Student: The target is a glutaredoxin family protein from Bacillaceae: MNIVVYSHSNCIYCNHQKQWMEENNIEFQEKDIKNDQESYMEFLKIKAPGTPFTIIKTKKTEHQIIGFNKEQLTKLLLQPNRMEQ

The starting antibody Fv is: VH: EVQLVESGGGLVKPGGSLKLSCAASGFIFSRFYMSWVRQSPEKRLEWVAEVDRDGDEKYYPDTLTGRFTISRDNAKNTLYLEMTSLRSEDTAMYYCASGRYHFRYWGQGTLVTVSA VL: DIVMTQSPSSLAVSVGEKVTMSCRSSQSLFYESIQVERLAWFQQKPGQSPKMLIYWASKRASGVPDRFTGSGSGTDFTLTISSVQAEDLAVYYCKQSLNGYTFGGGTKLEIK

Co-folded model of the target and the binder:
Amino acid sequence: MNIVVYSHSNCIYCNHQKQWMEENNIEFQEKDIKNDQESYMEFLKIKAPGTPFTIIKTKKTEHQIIGFNKEQLTKLLLQPNRMEQ
Amino acid sequence: EVQLVESGGGLVKPGGSLKLSCAASGFIFSRFYMSWVRQSPEKRLEWVAEVDRDGDEKYYPDTLTGRFTISRDNAKNTLYLEMTSLRSEDTAMYYCASGRYHFRYWGQGTLVTVSA
Amino acid sequence: DIVMTQSPSSLAVSVGEKVTMSCRSSQSLFYESIQVERLAWFQQKPGQSPKMLIYWASKRASGVPDRFTGSGSGTDFTLTISSVQAEDLAVYYCKQSLNGYTFGGGTKLEIK
Repeated sequence: MNIVVYSHSNCIYCNHQKQWMEENNIEFQEKDIKNDQESYMEFLKIKAPGTPFTIIKTKKTEHQIIGFNKEQLTKLLLQPNRMEQ
Repeated sequence: EVQLVESGGGLVKPGGSLKLSCAASGFIFSRFYMSWVRQSPEKRLEWVAEVDRDGDEKYYPDTLTGRFTISRDNAKNTLYLEMTSLRSEDTAMYYCASGRYHFRYWGQGTLVTVSA
Repeated sequence: DIVMTQSPSSLAVSVGEKVTMSCRSSQSLFYESIQVERLAWFQQKPGQSPKMLIYWASKRASGVPDRFTGSGSGTDFTLTISSVQAEDLAVYYCKQSLNGYTFGGGTKLEIK
């Protein structure tokens, strides 16, 4: 499972999501769209509507989550049956 | 109920080697970074090693690099610490701990004594 | 390397008294990416392994009584026990997790 979060430090909901992910032992790659030009260009290319924007890739599926959607993230990341890779 | 149970401690002579084990249960072992933390007879706590979820990336304090090797077997829910070239200052209680940054779960420890 | 310094090394109080203990780091523990302090407090009762009390400088771990309060930022941090209980007899350690992990030397709390 690979998890990428497009974010920046001035985004309050980004900070809340990243804190929630750390509390729940969820590892992710942050892509800082404010301080990293390559991450910003990726963010534009994928036409993400805003931050936080989370991409969850498994061997079988890809999920794109707009905003800090705790309910959806819990379903995808904390459910017992999500041992898929 | 989360349990971490260390084993493999004992008395060894300086220059010797020892391999510690930590058996995990009550949580999904493969989702957690795992660490070893030791406590000296003077009660000083020192982080010794960390391994990522898959066992691919391993981290050590600069002062211990080269003598200790952390590893894991996710099929057996077991963490390991291989220690070589042991010195008297390595005498300590060795704990396994789970979680990145936070050390959420701890075992009871296994005692390693390095003495001539 | 980040050095962690705790004071006092020990103290003794009566049940019901307020205690404070200090932890200082050689550099700021603020982690801007998620806006947290990379500082935690652990309690180790006699004959037991350490137990996390506080993370992110001020957030109580699950099941930790309200009498335990963490505060501070940057390089200066405090653990406060508002009304000490007999079961609080322990050594208290702070730990940084900004760059590797480093524990302070501990503060031993004794009950008179």

Tutor: Every structure and binding outcome here comes from prediction, not measurement.

Student: Numbering each chain sequentially, what happens with heavy-chain arginine 31 to tyrosine plus heavy-chain tyrosine 101 to lysine?

Tutor: The modelled interface deteriorates sharply, so the starting design remains our baseline. Heavy-chain Arg31 hydrogen-bonds through its backbone to target Asn25, and heavy-chain Tyr101 rests against target Glu22. The mutant cannot be placed reliably, so its contacts are unknown and neither edit can be singled out.

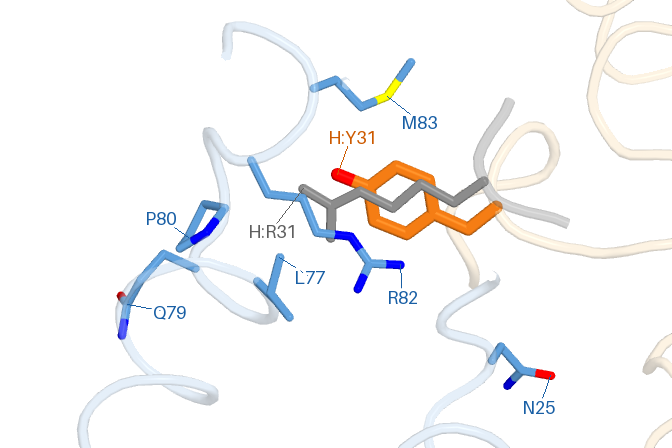
Heavy-chain arginine 31 to tyrosine near target Asn25, Gln79 and Arg82, with the old side chain gray, the new one orange and target residues blue. Only one of the repeated predictions is pictured each time, with dashes for its possible hydrogen bonds; a bond that most other predictions lack is treated as absent in the text.

Student: What about heavy-chain arginine 100 to tyrosine?

Tutor: That is predicted to be very damaging, and it is dropped. The arginine forms a salt bridge with target Glu27. Losing that charge pairing may explain why the mutant has no dependable binding geometry.

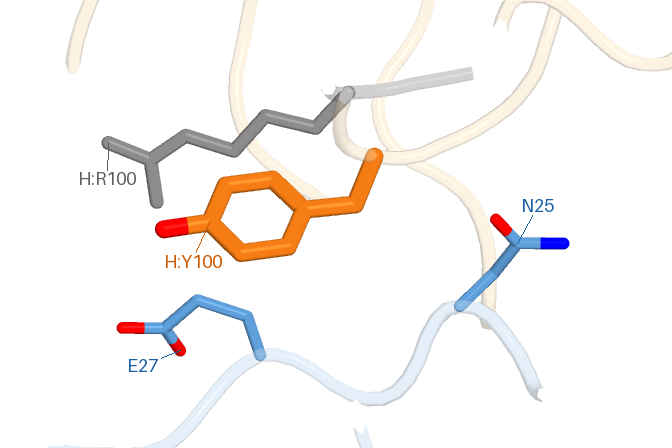
Heavy-chain arginine 100 to tyrosine, beside target Asn25 and Glu27.

Student: And heavy-chain tyrosine 33 to phenylalanine with light-chain serine 33 to asparagine?

Tutor: The modelled interface deteriorates badly, and the baseline stands. Heavy-chain Tyr33 touches and hydrogen-bonds to target Glu27, while light-chain Ser33 bonds to target Glu30 and, through its backbone, Lys18. Phenylalanine lacks the hydroxyl and asparagine is bulkier than serine. Either could matter, but the mutant's placement is too uncertain to tell.

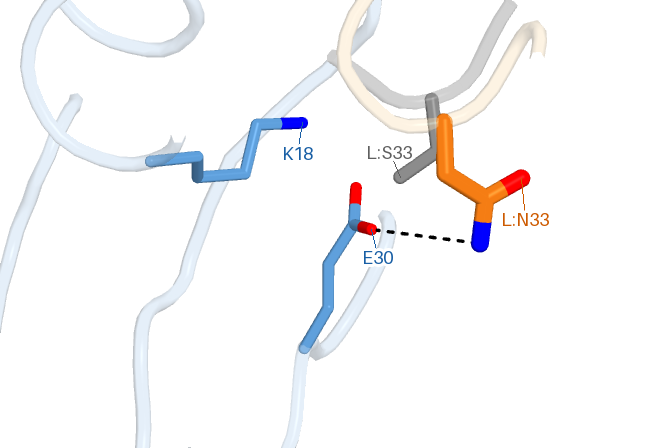
Light-chain serine 33 to asparagine, with target Lys18 and Glu30.

Student: How about heavy-chain phenylalanine 32 to histidine and heavy-chain arginine 53 to leucine?

Tutor: The modelled interface improves, making this mutant the baseline. Heavy-chain His32 keeps the ring contact with target Asn25 and adds a hydrogen bond, which phenylalanine's side chain cannot offer. Heavy-chain Leu53 still lies against target Glu27, although the salt bridge goes, as does the bond from heavy-chain Tyr33 to that glutamate. The histidine may outweigh those losses, but the edits are not tested separately.

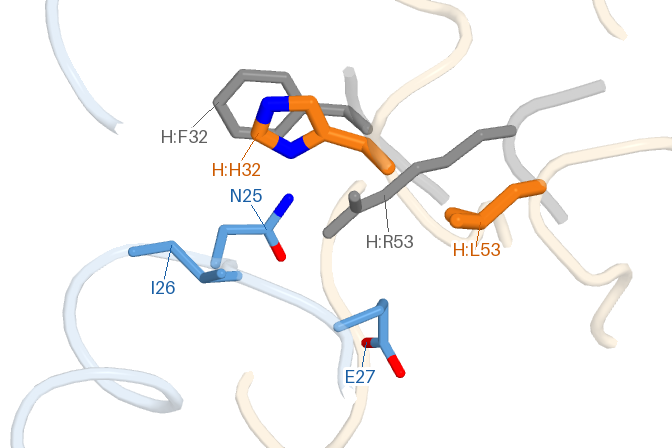
Heavy-chain phenylalanine 32 to histidine and arginine 53 to leucine, with target Asn25, Ile26 and Glu27.

Student: What comes of light-chain isoleucine 34 to tyrosine together with light-chain glutamine 35 to lysine?

Tutor: The pair is predicted to be advantageous, and both are carried forward. Like the isoleucine, light-chain Tyr34 touches target Lys18 and Gln19, with a backbone hydrogen bond to the latter. It also reaches target Asn15, Phe28, Glu30 and Glu22, hydrogen-bonding to Glu22. A large ring with a polar tip plausibly suits this mixed surface. Meanwhile, light-chain position 35 shifts from target Asn15 to Ser9, and light-chain Tyr31 gains a bond to target Glu30, so the credit belongs to the pair.

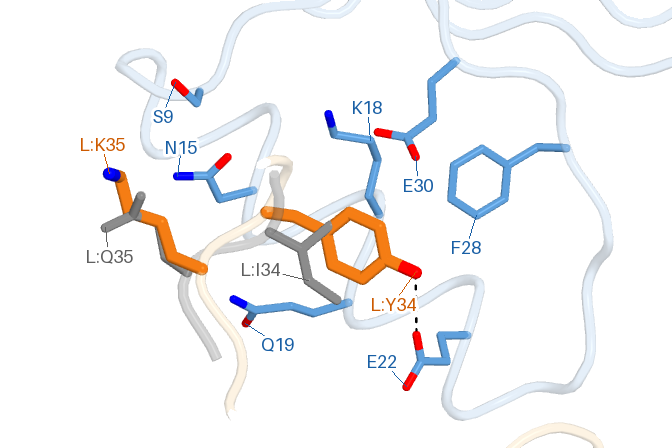
Light-chain isoleucine 34 to tyrosine and glutamine 35 to lysine, among target Ser9, Asn15, Gln19, Glu22 and Phe28.

Student: Suppose we change heavy-chain arginine 31 to tryptophan?

Tutor: The modelled interface deteriorates greatly, so arginine stays. In this baseline it hydrogen-bonds to the backbone of target Gln79, despite sitting near the similarly charged target Arg82. The mutant has no trustworthy pose. Perhaps a rigid ring cannot replace a flexible donor here, even though it removes the repulsion.

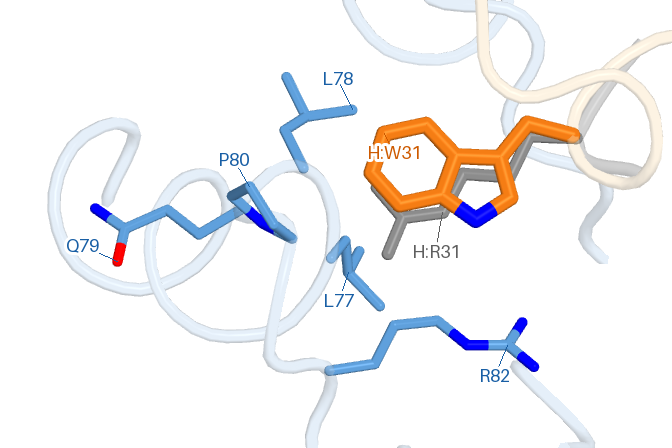
Heavy-chain arginine 31 to tryptophan, laid onto the baseline pose near target Gln79, Pro80 and Arg82.

Student: And heavy-chain arginine 104 to methionine?

Tutor: This edit is predicted to be severely damaging and is not kept. The arginine only grazes target Glu23, yet the mutant finds no convincing placement. Attraction to the acidic surface may contribute, but so faint a contact does not explain the result.

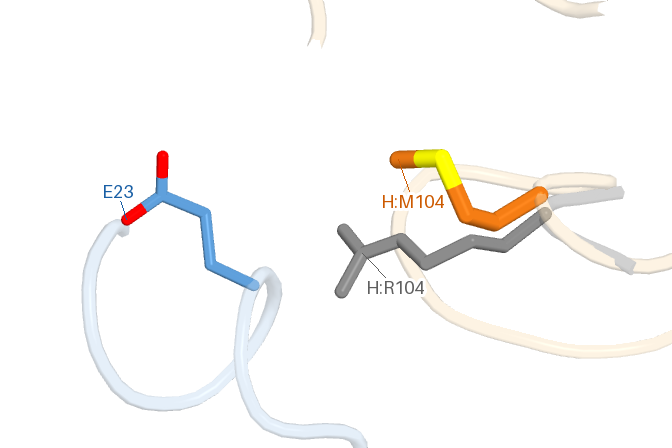
Heavy-chain arginine 104 to methionine, overlaid on the baseline pose beside target Glu23.

Student: What about heavy-chain tyrosine 101 to arginine with light-chain tryptophan 56 to tyrosine?

Tutor: Together they make the modelled interface deteriorate steeply, leaving the baseline unchanged. Heavy-chain Arg101 trades ring packing against target Glu22 for a salt bridge. Light-chain Tyr56 keeps tryptophan's contact with target Gln19 and bond to Glu22, but loses its packing against Glu22 and Glu23. Light-chain Tyr34 also stops nestling against target Asn15 and Gln19, and light-chain Tyr31 loses its bond to target Glu30. The new charge pair apparently cannot offset the looser fit.

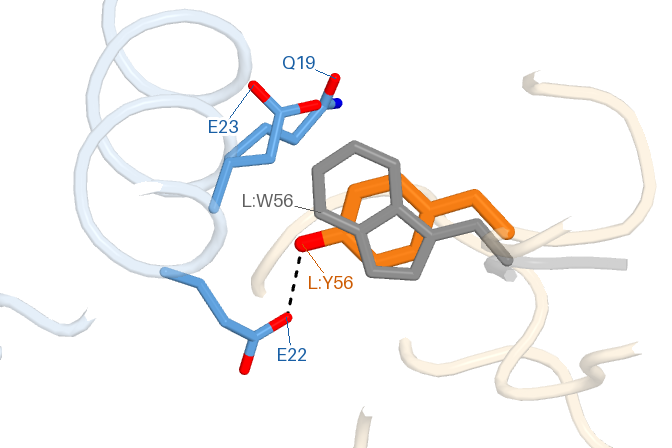
Light-chain tryptophan 56 to tyrosine, with target Gln19, Glu22 and Glu23.

Student: How does light-chain serine 33 to tyrosine fare?

Tutor: It is predicted to be highly damaging, so serine remains. In the baseline, serine hydrogen-bonds to target Lys18 and Glu30, whereas tyrosine manages only a backbone bond to Lys18. Its hydroxyl probably sits too far out to bridge them.

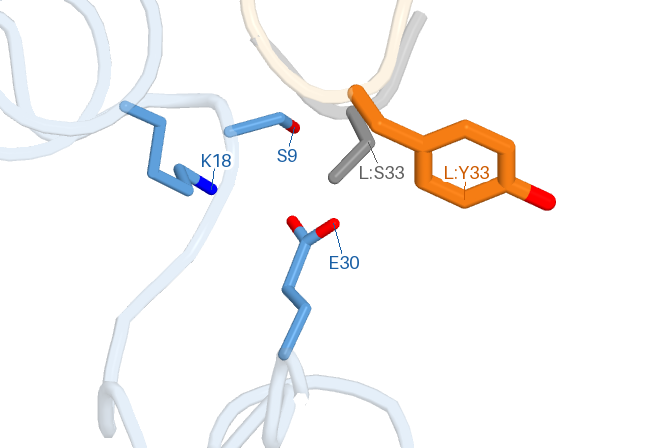
Light-chain serine 33 to tyrosine, near target Ser9, Lys18 and Glu30.

Student: And light-chain serine 33 to alanine, combined with light-chain lysine 35 to tyrosine?

Tutor: The modelled interface deteriorates drastically, and neither is kept. Alanine lacks the hydroxyl that links target Lys18 and Glu30, and the lysine touching target Ser9 is replaced too. With the mutant's pose unresolved, the missing hydroxyl is only a suspect.

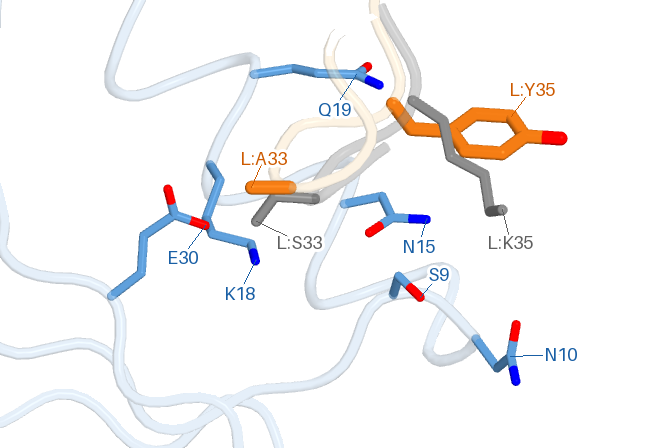
Light-chain serine 33 to alanine and lysine 35 to tyrosine, laid onto the baseline pose near target Ser9, Lys18 and Glu30.

Student: What does heavy-chain arginine 31 to tyrosine do alone?

Tutor: By itself it is predicted to be very damaging, and the baseline holds. As with tryptophan, no reliable pose emerges. Both results suggest that an aromatic ring substitutes poorly for arginine's reach toward the backbone of target Gln79.

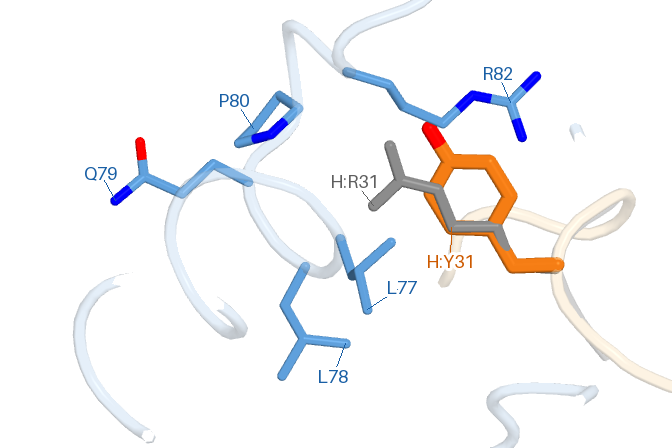
Heavy-chain arginine 31 to tyrosine, overlaid on the baseline pose by target Gln79, Pro80 and Arg82.

Student: What about light-chain glycine 100 to leucine?

Tutor: The modelled interface improves, and leucine joins the baseline. Neither residue touches the target consistently, so contacts do not explain the gain. Replacing glycine might stiffen this loop, CDR-L3, but that is conjecture.

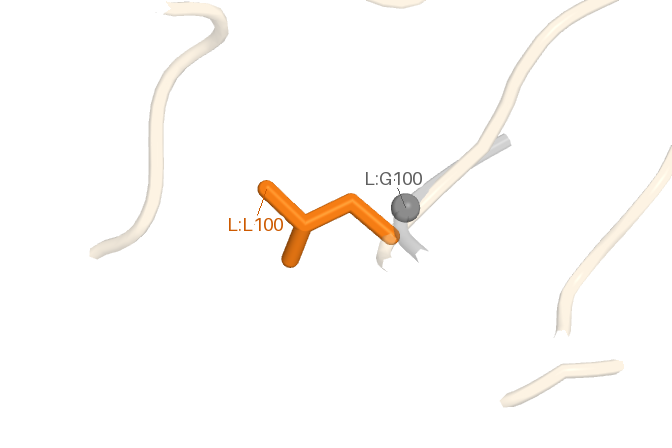
Light-chain glycine 100 to leucine, with no target residue near enough to draw.

Student: And heavy-chain tyrosine 105 to asparagine?

Tutor: That edit is predicted to be advantageous and is carried forward. This CDR-H3 position makes no lasting target contact before or after. Elsewhere, heavy-chain Ile28 now meets target Pro80, and heavy-chain Arg31 regains its bond to the backbone of target Gln79, close to target Arg82. That bond comes and goes between baselines, and any benefit seems indirect.

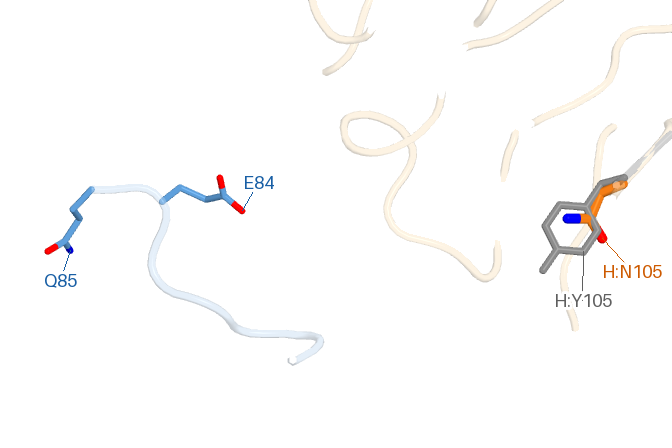
Heavy-chain tyrosine 105 to asparagine, with target Glu84 and Gln85.

Student: What follows from heavy-chain tyrosine 101 to arginine plus light-chain tyrosine 34 to leucine?

Tutor: The modelled interface deteriorates heavily, so both tyrosines stay. Heavy-chain Arg101 again swaps packing for a salt bridge with target Glu22. Light-chain Leu34 loses touch with target Asn15, Phe28 and Glu30 and gives up the bond to Glu22, while heavy-chain Arg31 lets go of target Gln79 and Arg82. Reduced coverage is a plausible cause, though either edit could contribute.

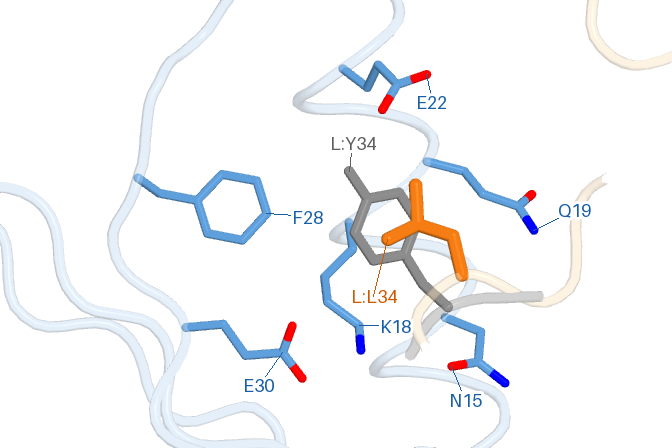
Light-chain tyrosine 34 to leucine, among target Asn15, Glu22, Phe28 and Glu30.

Student: And light-chain tyrosine 34 to asparagine with light-chain tyrosine 55 to phenylalanine?

Tutor: The combination is predicted to be strongly damaging and is set aside. Light-chain Asn34 preserves the hydrogen bonds but lies against only target Lys18 and Gln19. Light-chain Phe55, in the framework, still touches target Glu23 but cannot hydrogen-bond to it. Heavy-chain contacts with target Gln79, Pro80 and Arg82 also fall away. Both the lost ring and the lost hydroxyl may matter.

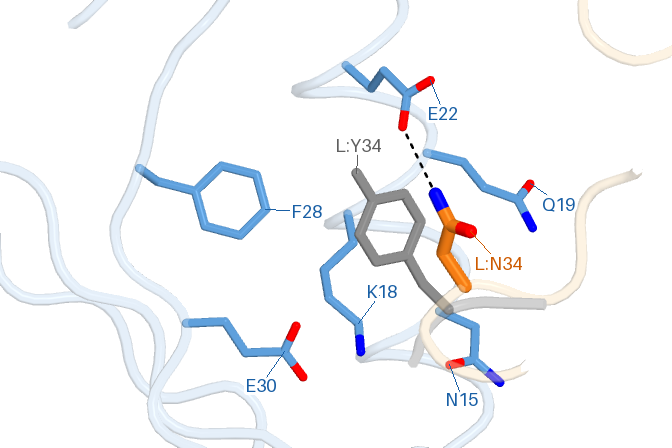
Light-chain tyrosine 34 to asparagine, among target Lys18, Gln19, Glu22 and Phe28.

Student: Which design is best overall?

Tutor: The current baseline, whose modelled interface improves greatly on the start and is predicted with confidence. It carries heavy-chain His32, Leu53 and Asn105 with light-chain Tyr34, Lys35 and Leu100: VH: EVQLVESGGGLVKPGGSLKLSCAASGFIFSRHYMSWVRQSPEKRLEWVAEVDLDGDEKYYPDTLTGRFTISRDNAKNTLYLEMTSLRSEDTAMYYCASGRYHFRNWGQGTLVTVSA VL: DIVMTQSPSSLAVSVGEKVTMSCRSSQSLFYESYKVERLAWFQQKPGQSPKMLIYWASKRASGVPDRFTGSGSGTDFTLTISSVQAEDLAVYYCKQSLNLYTFGGGTKLEIK

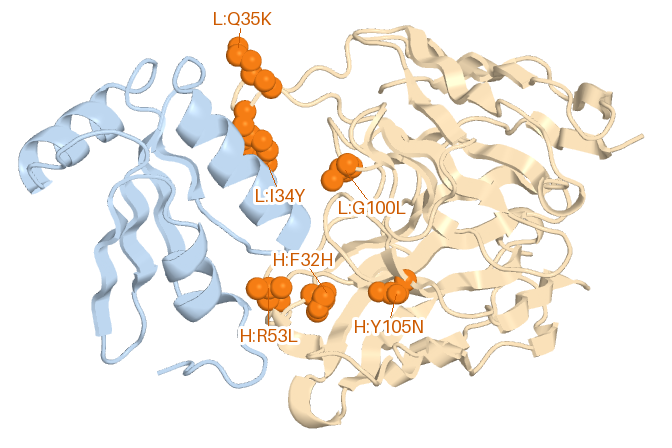
The whole final complex, with the target pale blue, the binder pale orange and side chains that differ from the start as orange spheres.

Student: So what does this target want from a binder?

Tutor: The predictions favor polar aromatics backed by positive charges around target Gln19, Glu22 and Glu23. Light-chain Tyr34, Tyr55 and Trp56 and heavy-chain Tyr101 and His102 supply the rings, while light-chain Arg38 and Lys59 supply salt bridges. They also favor a small hydroxyl at light-chain position 33, between target Lys18 and Glu30, and hydrogen-bonding rings at heavy-chain positions 32 and 33, which bond to target Asn25 and Glu27 in the final model.

Heavy-chain Arg31, Arg100 and Arg104 appear worth keeping, although Arg100 is not among the final contacts and heavy-chain Arg53 can be replaced alongside the histidine edit. The predictions disfavor aromatics at heavy-chain position 31 and bulk at light-chain position 33. On the weaker evidence of paired edits, they also disfavor shrinking light-chain Tyr34 or Trp56, or exchanging heavy-chain Tyr101 for a positive charge, even where that creates a salt bridge.